Target, the addiction module toxin RelE from Oceanicoccus sagamiensis: MKKFAFVNDAAEREYKGLPVDIQDEFGKDLRRIQYGQNPELVIRHLNSLGAGVVELKINGSPAFRCVYVVKYLDTVVVLHSFTKTTNGVDRQAMKVAEQRLKELKAAL

Starting nanobody (VHH): QVQLQESGGGLVQAGGSLRLSCAASGRTSSVKMYGWFRQAPGKEREFVAAIHRTILITYDADSVKGRFAISRDNAKNTVYLQMNSLKPEDTAVYYCAAALRYSPELIVSTFDYWGQGTQVTVSS

This is the structural model for those sequences.
């Protein structure tokens, strides 16, 4: 079973700021991923940000996202969690996730 | 360079608890990992627990899992070791350590800076 971590204090605050039921739904899939299982939520592979970077999706009004990476530290690392504010690509959210992946790599 | 000072050691009865503190000073932004090690008389210094300075991840030795918890407060540059359900075999000098690089091997040679140690004695 892989370990679980937030990349930094900000990533933890973002996740814990989500509605409790949303935290629980993402948490079920993050736990499945820790056990080497596939998530049940809709996902998007974010290979342009880096190998092993994946976005979990909970659709609805509002919709929610959780970006994680599994390539490092034998750990599922949550990079960024957010509420969707647009119907299209969340360019700012992708910039945040990308910067935090760089920070993770620099912290090794 | 990083200076480390442990505190909180002492004498405690088996089943009791202690909380160790480690105050870090100097170039603490260069630290990647903090750790706790211990050394009982006649034994080699052994790993107890480690915490990454920025990533929210911790590591424990199997012998202390579920009983000891490492934590940190970066605003105070302090690392803690909460020790619960203490046993006589936990008697040792406890050392705080800091590493400038991450390593999956949590051994003495990984850590660059060390405190002077604090004695923990667990009586039966």

The site combines the target's K3–F6 strand and the residues after it with L73, T75 and the C-terminal stretch L104–L108. The nanobody's CDR2 lies along the strand, and all three CDRs reach the C-terminus. Numbering is sequential along each chain, not by an antibody scheme, and mutations are always in the binder. All structures and outcomes here are computed predictions, with no experimental check.

The first trial is H52Q+L56R. H52 hydrogen-bonds to the backbone of target A107, while L56 pairs backbone to backbone with target F6 and touches N8, D9 and E12. Computed binding goes down sharply, and no reliable binding mode emerges. Either losing the ring or adding a long, charged side chain could be responsible.

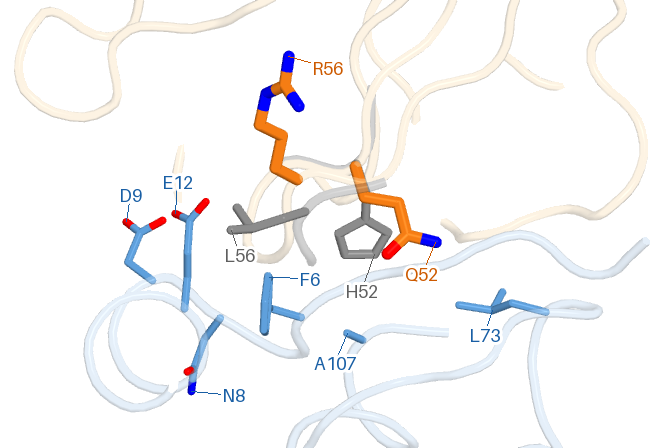
H52Q+L56R overlaid on the earlier pose near target F6, D9 and A107, with old side chains gray, new ones orange and target residues blue. The close-ups each come from a single predicted structure, whose polar contacts are dashed; the description keeps to bonds found in a majority of the models.

Next, L106F changes a CDR3 residue with no persistent target contact. The variant is expected to be a stronger binder and becomes the best design so far. F106 makes no steady contact either, and binder K32 loses its hydrogen bond to target A106, so the contacts don't explain the gain.

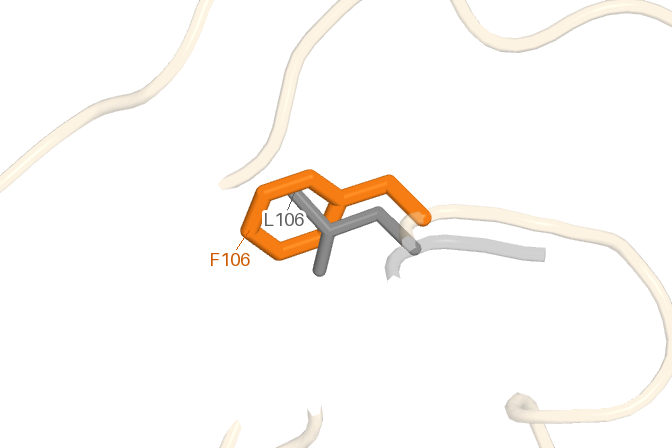
L106F, with no target residue near enough to draw.

In T54D+I57V, the old threonine grazes target V7, N8 and A107, and the isoleucine rests against K3, A5 and T75. The pair is far inferior by the score and cannot be placed with confidence. Aspartate may be unwelcome near target D9, or valine too short to cover the strand.

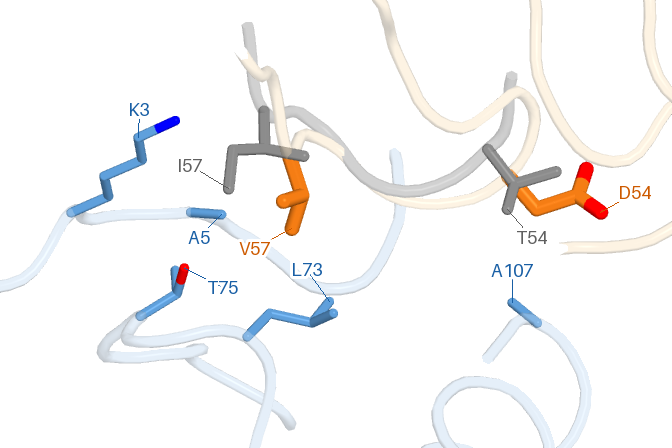
T54D+I57V with target K3, A5, T75 and A107.

K32Y replaces the CDR1 lysine lying against target A107. It is predicted to destabilize the complex severely, leaving the docking uncertain. A bulky, neutral ring probably suits the end of the target's helix less than a flexible, positive chain.

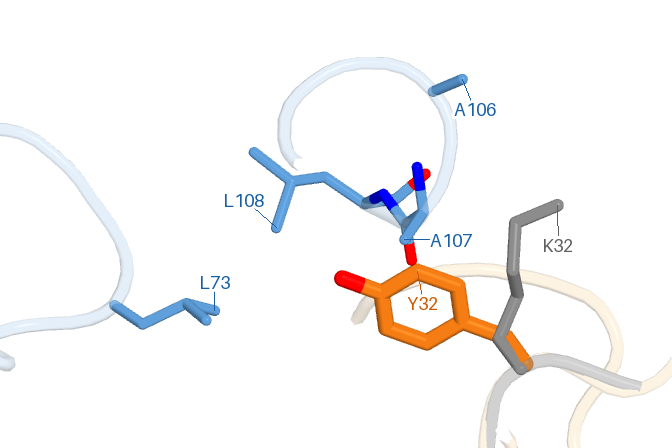
K32Y superimposed on the earlier pose beside target A106, A107 and L108.

Y102I removes the CDR3 ring that contacts target L73 and L108. The result is expected to be a much weaker binder, with no dependable pose. Isoleucine is also hydrophobic, so these leucines seem to need a particular reach or shape as well.

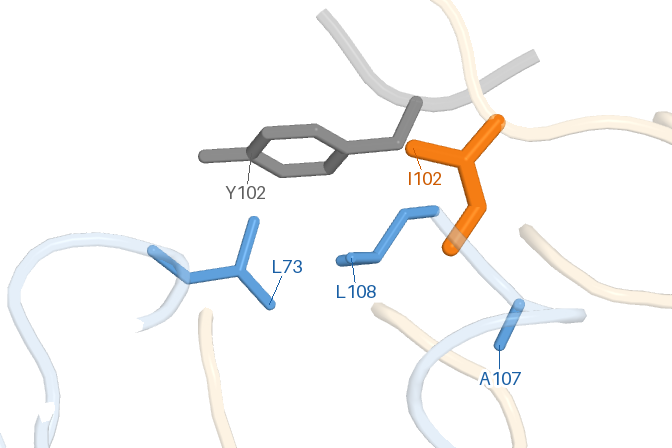
Y102I with target L73, A107 and L108.

L56M+Y102R alters both the leucine beside target F6 and the tyrosine against L73 and L108. Computed binding falls steeply and the placement becomes unreliable. Arginine brings charge to a nonpolar patch, though the more flexible methionine may share the blame.

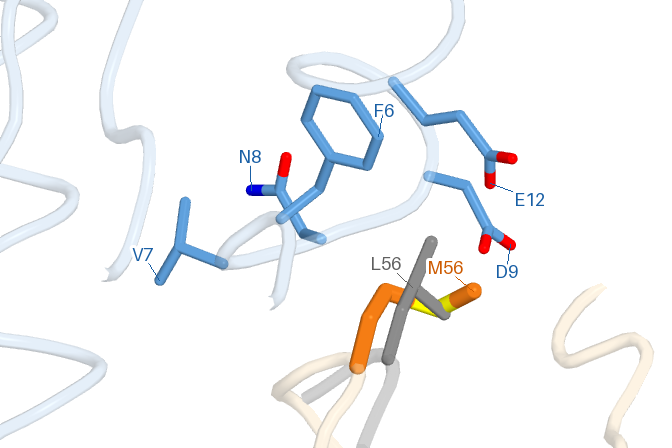
L56M beside target F6, N8, D9 and E12.

L56E+T58N changes two residues whose backbones hydrogen-bond to the target strand, at F6 and K3 respectively. This variant is far inferior by the score and has no well-defined pose. Repulsion between the glutamate and target D9 and E12 is plausible, but the asparagine is not tested alone.

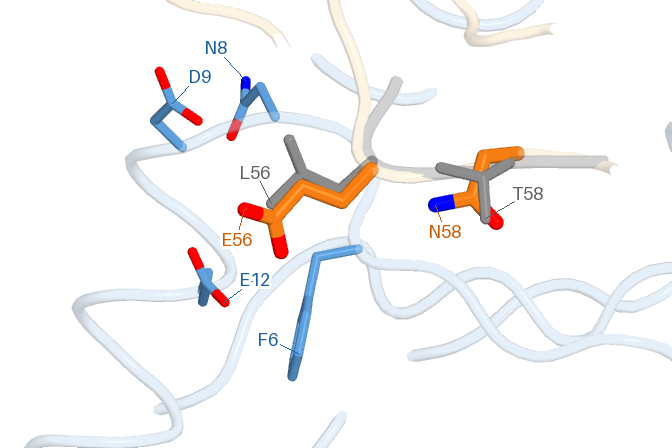
L56E+T58N overlaid on the earlier pose, with target F6, N8, D9 and E12.

L56V+P104E shortens the leucine touching target F6, N8, D9 and E12, and replaces a CDR3 proline with no stable contact. The pair is predicted to stabilize the complex greatly and is carried forward. V56 keeps the backbone bond to F6 and its contacts with N8 and E12, but lets go of D9, which now forms a salt bridge with binder framework residue R72. E104 forms another with target K3, while binder I57 loses target T75 and T58 loses its bond to K3. Valine's preference for strands and the new charge pairs could each contribute.

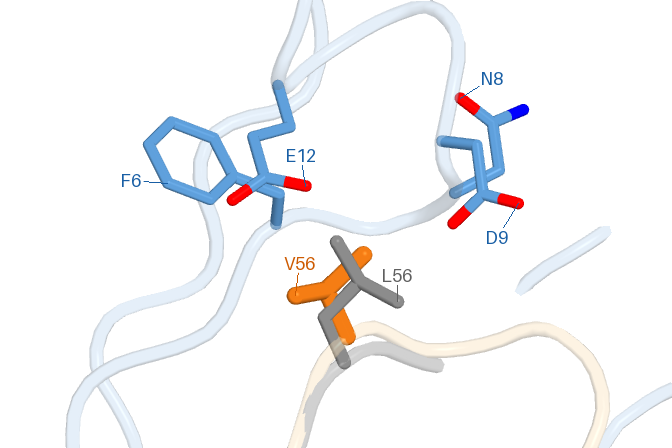
L56V with target F6, N8, D9 and E12.

I55L+V56P follows, changing the isoleucine against target L104 and A107 and the valine paired with F6. Computed binding drops heavily, with no trustworthy pose. Proline lacks a backbone NH and fits strands poorly, so it likely disrupts the pairing, whatever the leucine does.

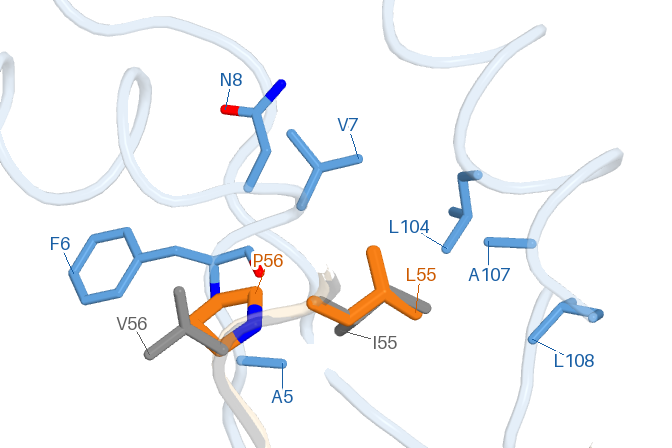
I55L+V56P superimposed on the earlier pose near target F6, L104 and A107.

K32R+Y102R replaces the lysine, again bonded to target A106 in the best design so far, and the tyrosine on L73 and L108. A weaker binder is expected. R32 bonds to the backbone of target L108 instead, R102 touches only L73, and binder T58 regains its bond to K3 as E104 loses its salt bridge. Poorer coverage of the leucines is one possible cause.

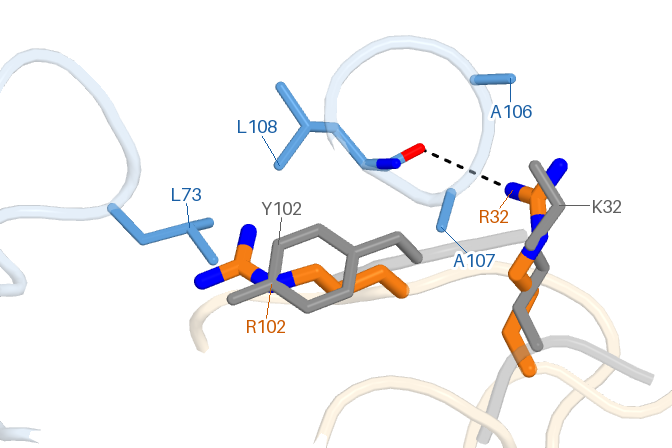
K32R+Y102R with target L73, A106, A107 and L108.

With T54I+E104Y, the residues replaced are a threonine skimming target V7, N8, D9 and A107 and the glutamate paired with K3. The variant is inferior by the score. I54 stays peripheral and Y104 finds no lasting partner. Binder T58 bonds to K3 again, but that may not make up for the missing charge.

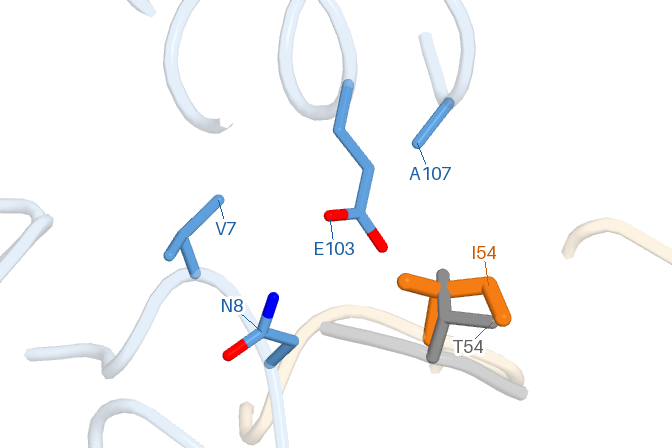
T54I near target V7, N8, E103 and A107.

I55T+E104D changes the isoleucine on target L104 and A107 and shortens the acid that reaches K3. It is predicted to destabilize the complex badly, and the docking is unresolved. Threonine may be too polar for that spot, or aspartate too short.

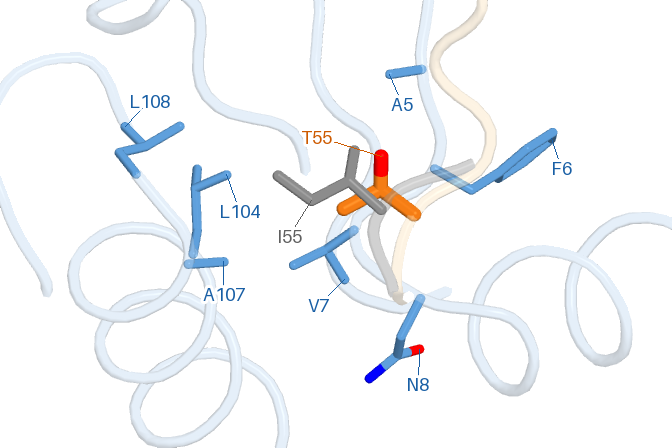
I55T overlaid on the earlier pose, with target F6, L104 and A107.

K32W+I55F puts aromatics in place of the lysine at target A106 and A107 and the isoleucine at L104 and A107. It is expected to be a far weaker binder, without a credible pose. Two large rings probably crowd the end of the helix.

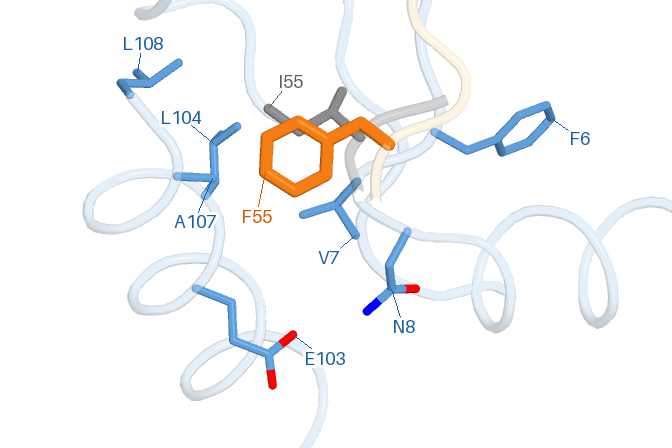
I55F superimposed on the earlier pose near target L104, A107 and L108.

I55V+Y59F trims the same isoleucine and removes the hydroxyl from the tyrosine against target K3. Computed binding is about unchanged, and the best design so far stays. V55 only brushes target A5, F6, V7, L104 and A107, while F59 keeps the K3 contact. Both mutations preserve nonpolar character and general shape, which may be why they are tolerated.

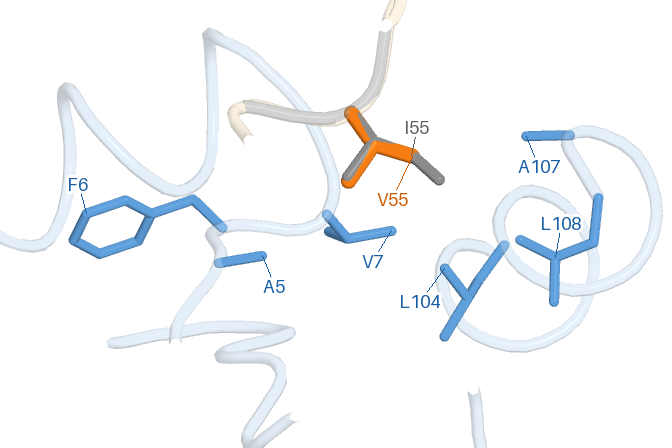
I55V with target A5, F6, V7, L104 and A107.

Y102F+T110N takes the hydroxyl off the ring on target L73 and L108 and changes a CDR3 threonine with no regular contact. The pair is superior by the score and becomes the best design so far. F102 keeps both leucines, N110 has no steady partner, and binder T58 recovers its bond to K3 while the E104 salt bridge disappears. A purely nonpolar ring may suit the leucines better, though an indirect effect of N110 is possible.

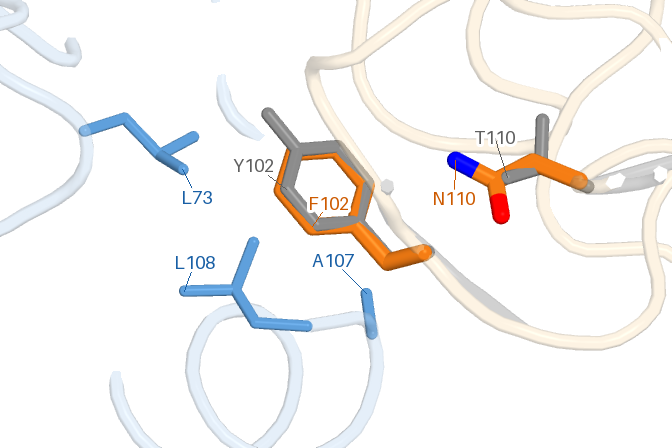
Y102F+T110N with target L73, A107 and L108.

T58V+F102Y replaces the threonine whose backbone bonds to target K3 and restores the hydroxyl beside L73 and L108. Computed binding goes down. Y102 still touches both leucines and the E104 salt bridge returns, but V58 loses hold of the target. Since valine has the same backbone, this suggests a small shift in the loop, and the hydroxyl may cost something too.

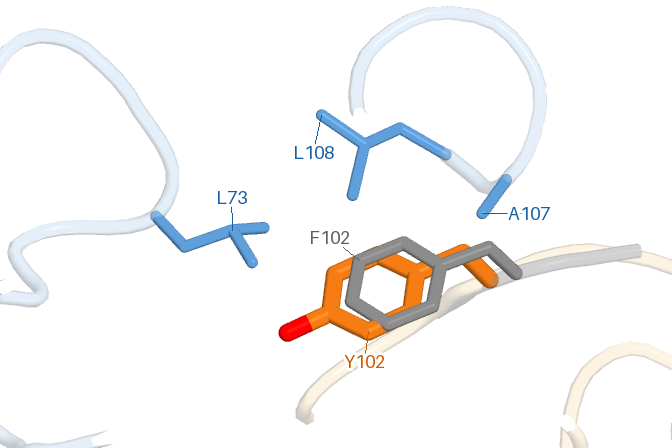
F102Y beside target L73, A107 and L108.

K32R+F102L changes the lysine bonded to target A106 and the ring spanning L73 and L108. The combination is predicted to destabilize the complex. R32 keeps the A106 bond, but L102 reaches only L108. As in the earlier trial with K32R, incomplete coverage of the leucines is a likely reason, although the arginine cannot be cleared.

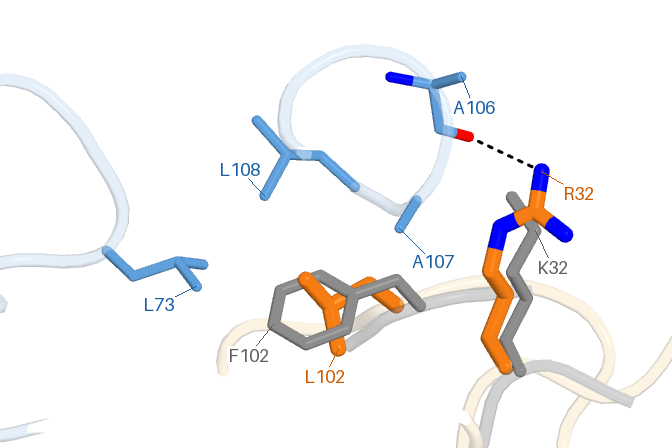
K32R+F102L with target L73, A106, A107 and L108.

K32S+V56E replaces that lysine and the valine touching target F6, N8 and E12. The variant is far inferior by the score, and its position on the target is uncertain. Serine is probably too short to reach A106, and glutamate again sits near the acidic D9 and E12.

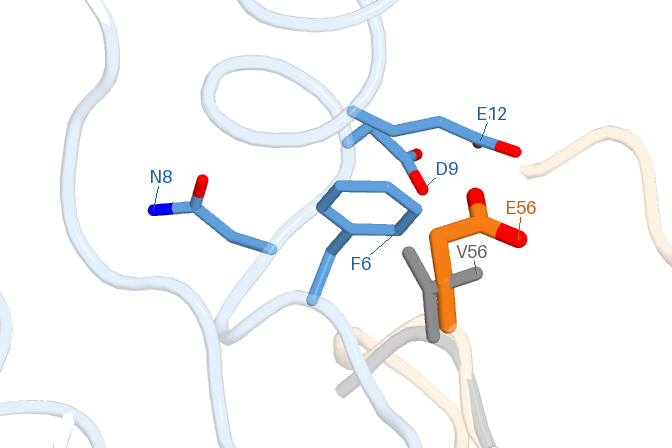
V56E overlaid on the earlier pose, with target F6, N8, D9 and E12.

The best design overall carries L56V+Y102F+P104E+L106F+T110N. It has a confidently modelled interface and is expected to be a much stronger binder than the start.

Final sequence: QVQLQESGGGLVQAGGSLRLSCAASGRTSSVKMYGWFRQAPGKEREFVAAIHRTIVITYDADSVKGRFAISRDNAKNTVYLQMNSLKPEDTAVYYCAAALRFSEEFIVSNFDYWGQGTQVTVSS

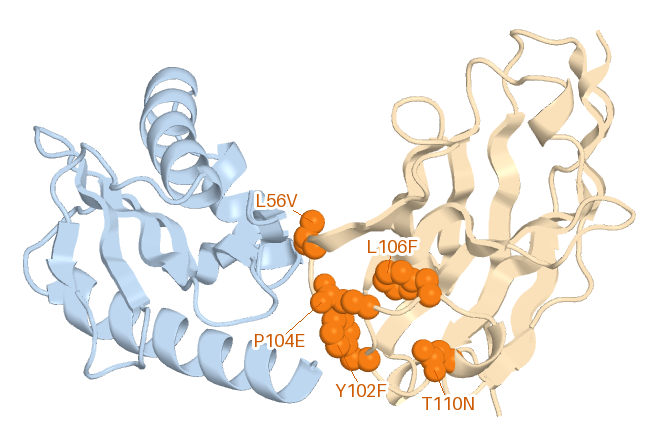
The whole final complex, with the target pale blue, the binder pale orange and side chains that differ from the start as orange spheres.

For this target, the predictions favor a CDR2 that follows the K3–F6 strand, with backbone hydrogen bonds from binder V56 and T58 and side-chain contacts from I57 and an aromatic at 59. Binder position 56 does best with a compact valine, leaving target D9 paired with R72. Position 55 suits isoleucine or valine against target L104 and A107, and position 102 suits an aromatic ring, apparently phenylalanine above all, spanning L73 and L108. Binder K32 and H52 are worth keeping for their bonds to the target's C-terminal backbone. E104 can pair with target K3, but that bridge is absent from the final model, and F106 helps for reasons the contacts don't show.

The predictions disfavor bulky rings at binder 32 or 55, charge or proline at 56, and nonaromatic residues at 102. Most of these are seen only alongside a second mutation, so the clearest warnings are K32Y and Y102I, each tested alone.